Designing a minibinder against a Comamonadaceae head decoration protein

The target, a head decoration protein from Comamonadaceae: MQSCCNAAGVTRDVFTPDDLIVGDHVQTTEALLTGGVAYARGDLLGVDATNTVSLVADPANAKYIMPFTLTAAEATAHAATGNQLQFYSQGEFAQDRVKLAGVALTAPQIVAAKAALGPQKIELRRVL

The starting design, a 74-residue minibinder: GKSLEDYTIKELKRAVERAYKKEGPKSANAYNFEQLLLIAKEAKSEKDFKIDMRAFGKSPSIRKAFKALGIDLQ

Binder helices 2 and 3 cover a site made of strands, loops and part of a helix. The target offers nonpolar surface at Ile21, Val26, Pro67, Phe68, Leu70 and Leu85, hydrogen-bonding groups at His78, Gln86 and Tyr88, and acidic side chains at Asp18, Asp19, Asp24 and Glu30.

All structures here are computed, and each mutation's effect is inferred from a model's assessment of the interface rather than measured. Each round mutates the template, meaning the best binder so far.

1. What happens on changing glutamine 35 to alanine in helix 2? Prediction: Computed binding goes down sharply. Gln35 rests against target Leu85, and with alanine the binder cannot be placed reliably. A methyl group is probably too short to preserve that contact.

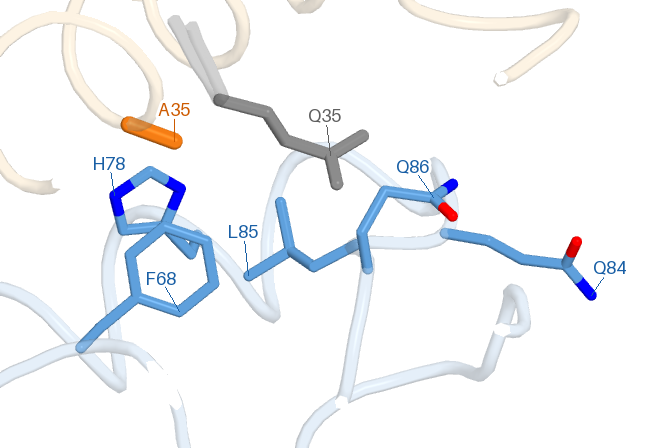
Glutamine 35 to alanine, with the old side chain in gray, the new in orange, and target Phe68, His78, Gln84, Leu85 and Gln86 in blue. These views use one predicted model apiece and draw its polar contacts as dashes; the text counts only contacts that most of the models share.

2. What about alanine 55 to proline with phenylalanine 56 to methionine, both in helix 3? Prediction: The pair is predicted to be very harmful. Ala55 touches target Val26, while Phe56 sits among target Thr28, Pro67, Phe68 and Gln86. The variant has no dependable binding position. Proline may distort the helix and methionine lacks the broad ring, but their effects cannot be separated.

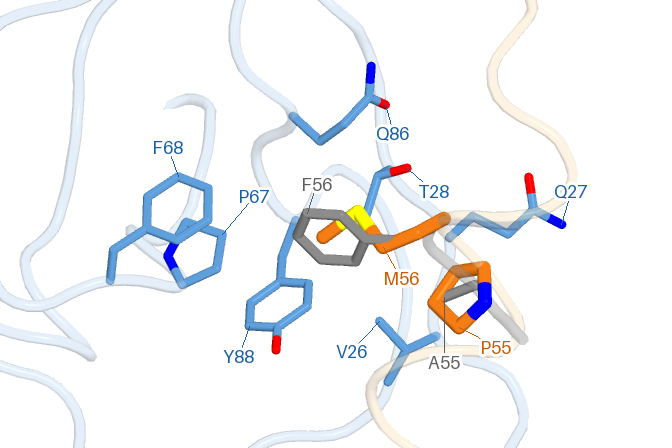
Alanine 55 to proline and phenylalanine 56 to methionine, near target Val26, Thr28, Pro67, Phe68 and Gln86.

3. How does lysine 44 to tyrosine, in the loop between these helices, fare? Prediction: The variant is predicted to bind far worse. Lys44 only grazes target Asp19, yet the docking becomes uncertain. Losing a positive charge near an acidic loop may matter, though so faint a contact hardly explains the drop.

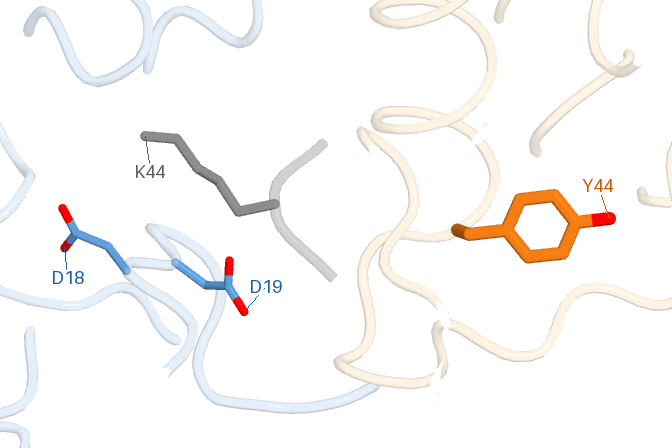
Lysine 44 to tyrosine, overlaid on the template's pose beside target Asp18 and Asp19.

4. And serine 45 to leucine, in the same loop? Prediction: The predicted effect is strongly negative. Ser45 hydrogen-bonds to target Asp19, and no convincing complex emerges with leucine. A greasy side chain presumably makes a poor neighbor for the carboxylate.

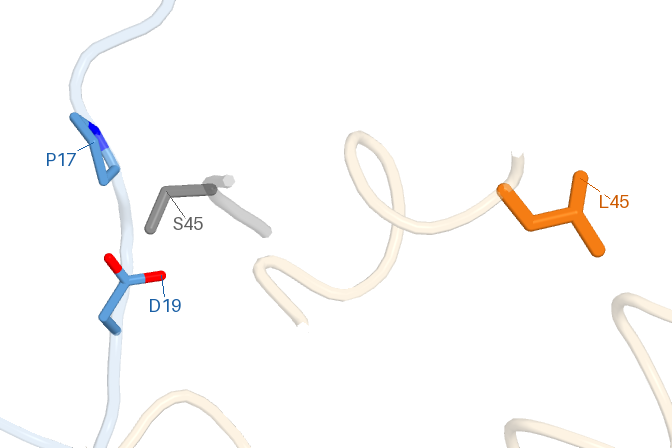
Serine 45 to leucine, overlaid on the template's pose beside target Pro17 and Asp19.

5. What follows from aspartate 48 to glutamine in helix 3? Prediction: Computed binding goes up. Asp48 presses against target Asp19, putting like charges together, whereas neutral Gln48 just brushes target Asp19, Ile21 and Arg41. Relief of repulsion is the likely benefit, even though binder Asp52 loses its packing against target Tyr88. This variant becomes the template.

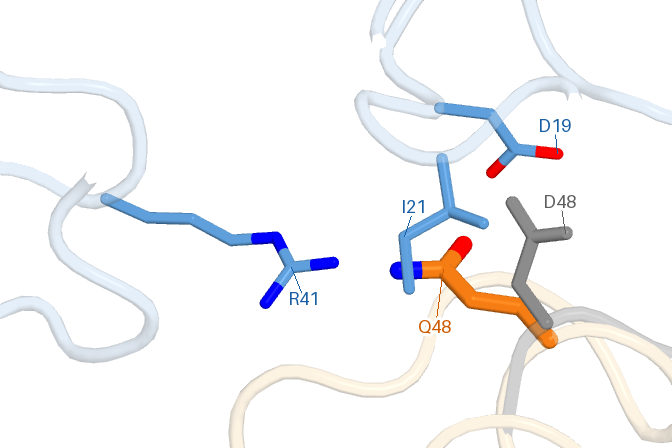
Aspartate 48 to glutamine, with target Asp19, Ile21 and Arg41.

6. What does tyrosine 7 to isoleucine, in a loop near the binder's N-terminus, do? Prediction: It is predicted to be helpful. Neither residue makes lasting contact with the target, so the effect is presumably indirect. Binder Tyr31 gains contact with target Thr81, and binder Ile51 with target His25. Meanwhile, binder Glu42 stops packing against target Thr69, and binder Asp52 loses its salt bridge to target Arg41. The template now carries Ile7 and Gln48.

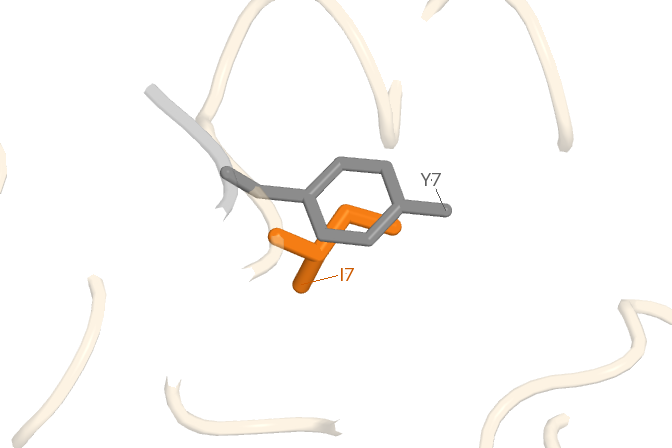
Tyrosine 7 to isoleucine, with no target residue near enough to draw.

7. How does tyrosine 31 to histidine in helix 2 compare? Prediction: Computed binding is about level. Tyr31 hydrogen-bonds to target His78 and lies against it and target Thr81, Asn83 and Leu85. His31 keeps only the Asn83 contact, while binder Glu42 regains packing against target Thr69. The contacts do not clearly explain this tolerance, and the template keeps tyrosine.

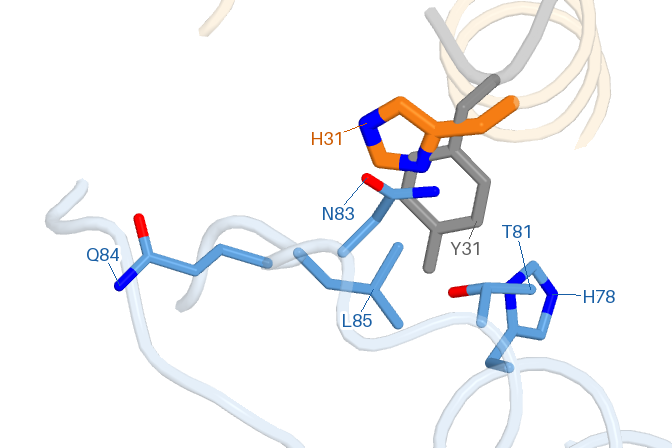
Tyrosine 31 to histidine, with target His78, Thr81, Asn83 and Leu85.

8. What about serine 59 to threonine, in the loop after helix 3? Prediction: The mutation is predicted to be harmless, with no real gain. Ser59 hydrogen-bonds to target Glu30, whereas Thr59 touches Glu30 and bonds to target Gln86. One polar contact seems to substitute for another. Serine stays.

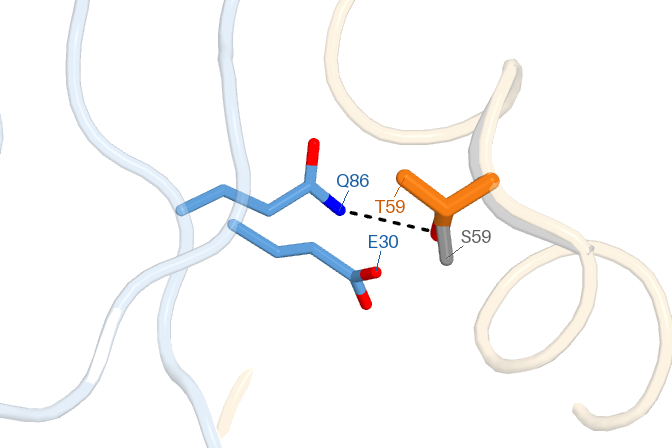
Serine 59 to threonine, with target Glu30 and Gln86.

9. Suppose helix 3 takes both lysine 47 to isoleucine and alanine 55 to glutamate? Prediction: The binder is predicted to bind worse. Position 47 only skims the target with either residue. Glu55 reaches beyond target Val26 to Gln27 and Thr28, bonding to the latter's backbone, while binder Ile51 loses target His25. Both mutations make the binder more negative near an acidic surface, which may outweigh the added contacts, but neither is tested alone.

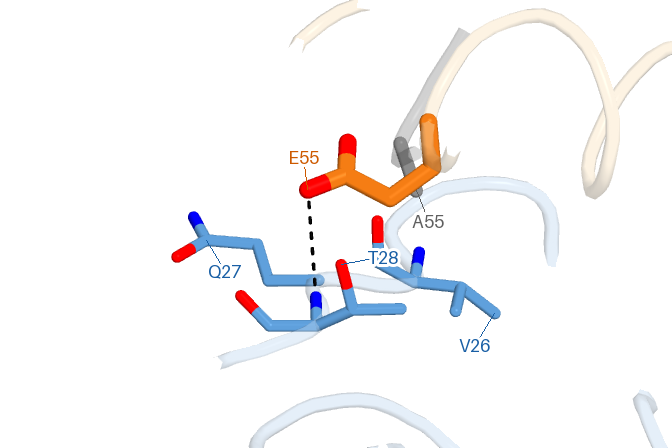
Alanine 55 to glutamate, with target Val26, Gln27 and Thr28.

10. What comes of isoleucine 39 to phenylalanine in helix 2? Prediction: Computed binding goes down. Ile39 leans on target Phe68, and Phe39 spreads across target Pro67, Phe68 and Gln86. However, binder Phe56 loses its packing with Pro67 and Phe68 and its backbone hydrogen bond to Gln86. The two binder rings appear to compete for one patch.

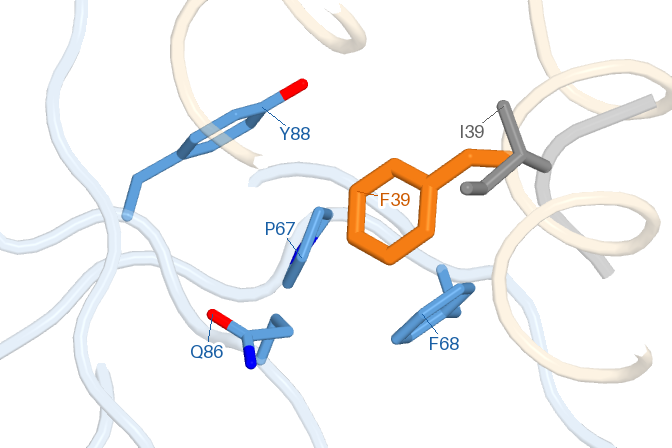
Isoleucine 39 to phenylalanine, with target Pro67, Phe68, Gln86 and Tyr88.

11. How does glutamine 35 to tyrosine fare? Prediction: It is predicted to be very harmful. In this template, Gln35 touches target Leu85 and hydrogen-bonds to the backbone of target Gln86. Tyr35 instead meets target Phe68, Leu70 and His78. The binder shifts, and its Tyr31 loses the bond to His78 and contact with target Asn83 and Leu85. Together with round 1, this suggests that both glutamine's size and its amide suit the position.

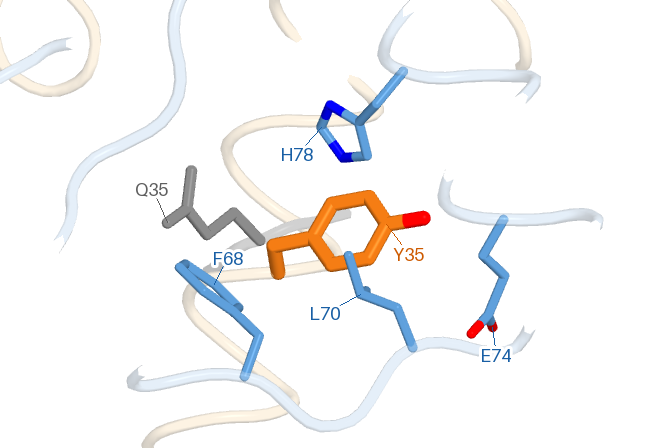
Glutamine 35 to tyrosine, with the old binder overlaid on the new pose near target Phe68, Leu70, Glu74 and His78.

12. What if tyrosine 31 to leucine accompanies phenylalanine 56 to serine? Prediction: Computed binding falls steeply. Leu31 keeps target Thr81 and Asn83 but loses His78 and Leu85. Ser56 gives up target Pro67 and Phe68 and scarcely reaches Thr28 and Gln86. Since position 31 tolerates histidine, the missing Phe56 ring is the likelier cause, though this round does not isolate it.

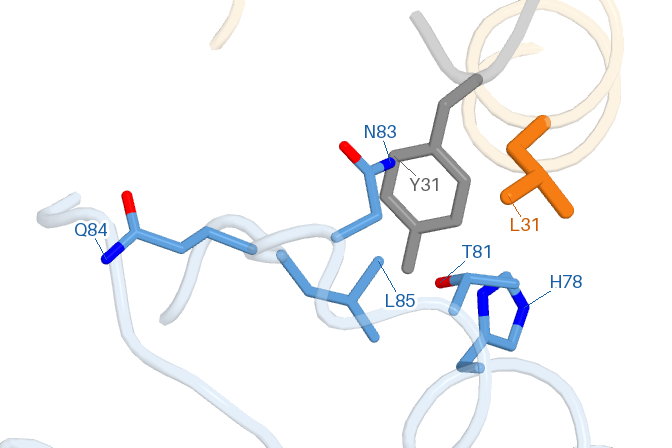
Tyrosine 31 to leucine, with target His78, Thr81, Asn83 and Leu85.

13. What is the effect of alanine 55 to aspartate? Prediction: The variant is predicted to bind much worse. Asp55 still touches target Val26 and adds a hydrogen bond to its backbone, but the backbone of binder Phe56 loses its bond to target Gln86. Holding a carboxylate against nonpolar valine is probably costly, which would also fit glutamate in round 9.

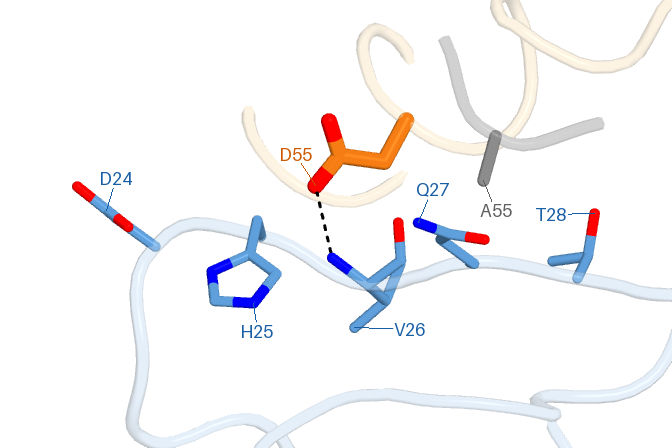
Alanine 55 to aspartate, beside target Asp24 through Thr28.

14. What about leucine 38 to phenylalanine in helix 2 with aspartate 52 to tyrosine in helix 3? Prediction: The predicted effect is large and negative. Leu38 nestles against target Phe68 and Leu70, and Asp52 hydrogen-bonds to target Tyr88. With both replaced, the binder's placement is unreliable. Either new ring could crowd the interface.

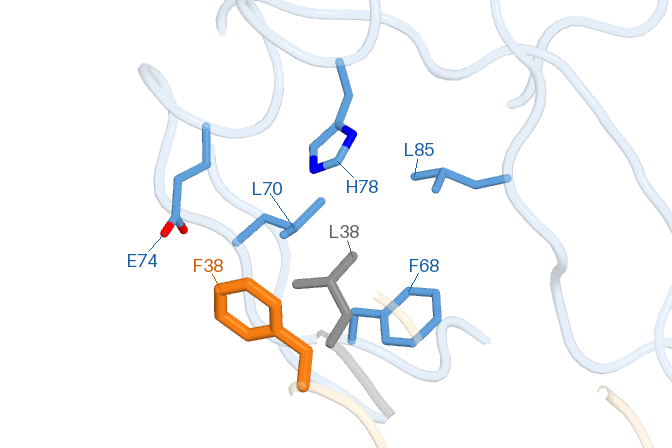
Leucine 38 to phenylalanine, overlaid on the template's pose near target Phe68, Leu70 and Leu85.

15. How does isoleucine 39 to glutamine turn out? Prediction: Computed binding drops a long way. Gln39 hydrogen-bonds to target Tyr88 and the backbone of target Pro67, but abandons isoleucine's contact with target Phe68. Binder Leu38 also leaves Phe68, and binder Tyr31 loses its bond to target His78. The new polar bonds apparently cannot repay the disturbed packing.

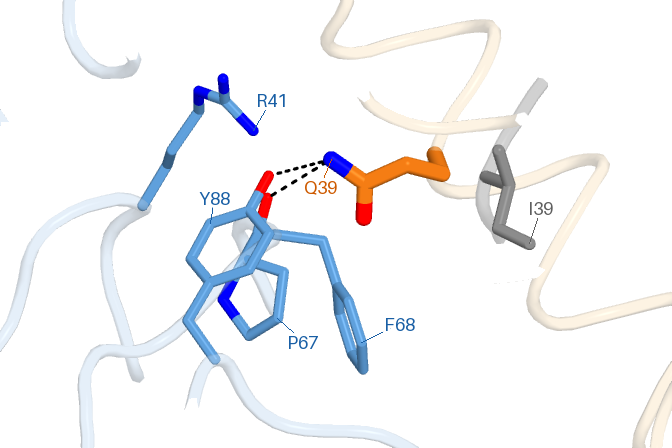
Isoleucine 39 to glutamine, with target Arg41, Pro67, Phe68 and Tyr88.

16. What do isoleucine 62 to methionine and phenylalanine 66 to leucine, both in helix 4, do together? Prediction: The variant is predicted to bind better. Before and after, position 62 only grazes target Gln86, and position 66 has no persistent target contact. Binder Gln35 gains contact with target Phe68, while binder Glu42 loses a hydrogen bond to the side chain of target Thr69. Repacking within the binder may be responsible, but neither mutation can be credited alone. Both enter the template.

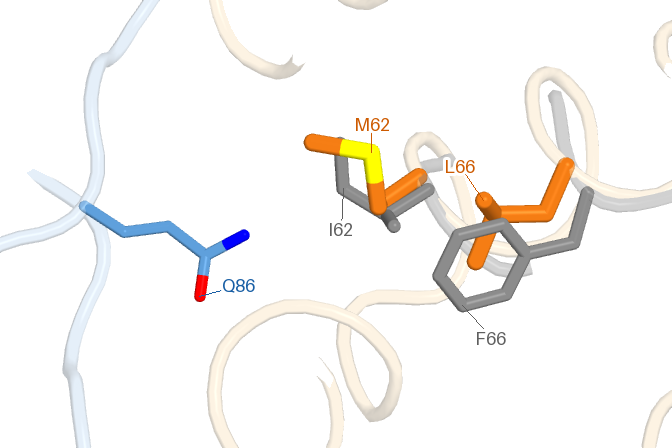
Isoleucine 62 to methionine and phenylalanine 66 to leucine, with target Gln86.

The best design comes from round 16, carries Ile7, Gln48, Met62 and Leu66, and is predicted to bind far better than the start: GKSLEDITIKELKRAVERAYKKEGPKSANAYNFEQLLLIAKEAKSEKQFKIDMRAFGKSPSMRKALKALGIDLQ

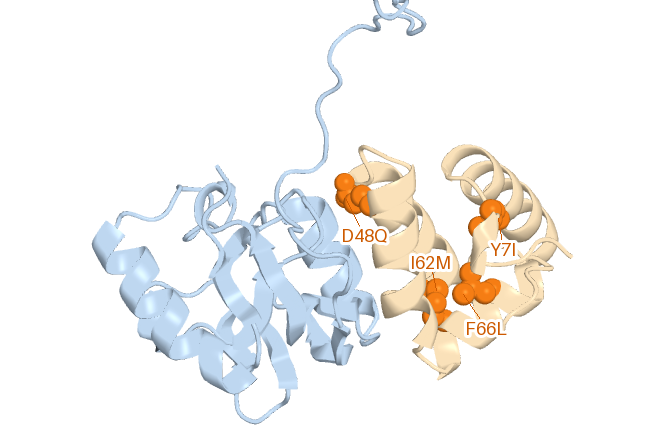
The final complex, with the target in pale blue, the binder in pale orange, and side chains that differ from the start as orange spheres.

The predictions favor a binder that surrounds target Phe68 with nonpolar side chains: aliphatic Leu38 and Ile39, and aromatic Phe56. Nearby, binder Ile51 and small Ala55 cover target Val26. Position 35 favors glutamine, which packs against target Phe68 and Leu85 while bonding to the backbone of target Gln86. Binder Tyr31 meets target His78 and Asn83, and binder Ser59 bonds to target Glu30, though histidine and threonine, respectively, serve about as well. Binder Asp52 bonds to target Tyr88, and binder Glu42 to the backbone of target Thr69.

Facing the target's acidic loop, the predictions favor neutral Gln48 and keeping Lys44 and Ser45; binder Lys47 also forms a salt bridge with target Asp24 in the final model. They disfavor acids at binder positions 48 and 55, aromatic rings at 35 and 39, alanine at 35 and glutamine at 39. Extra hydrogen bonds offer no predicted gain where existing packing suffers, whereas mutations with little or no target contact can raise computed binding.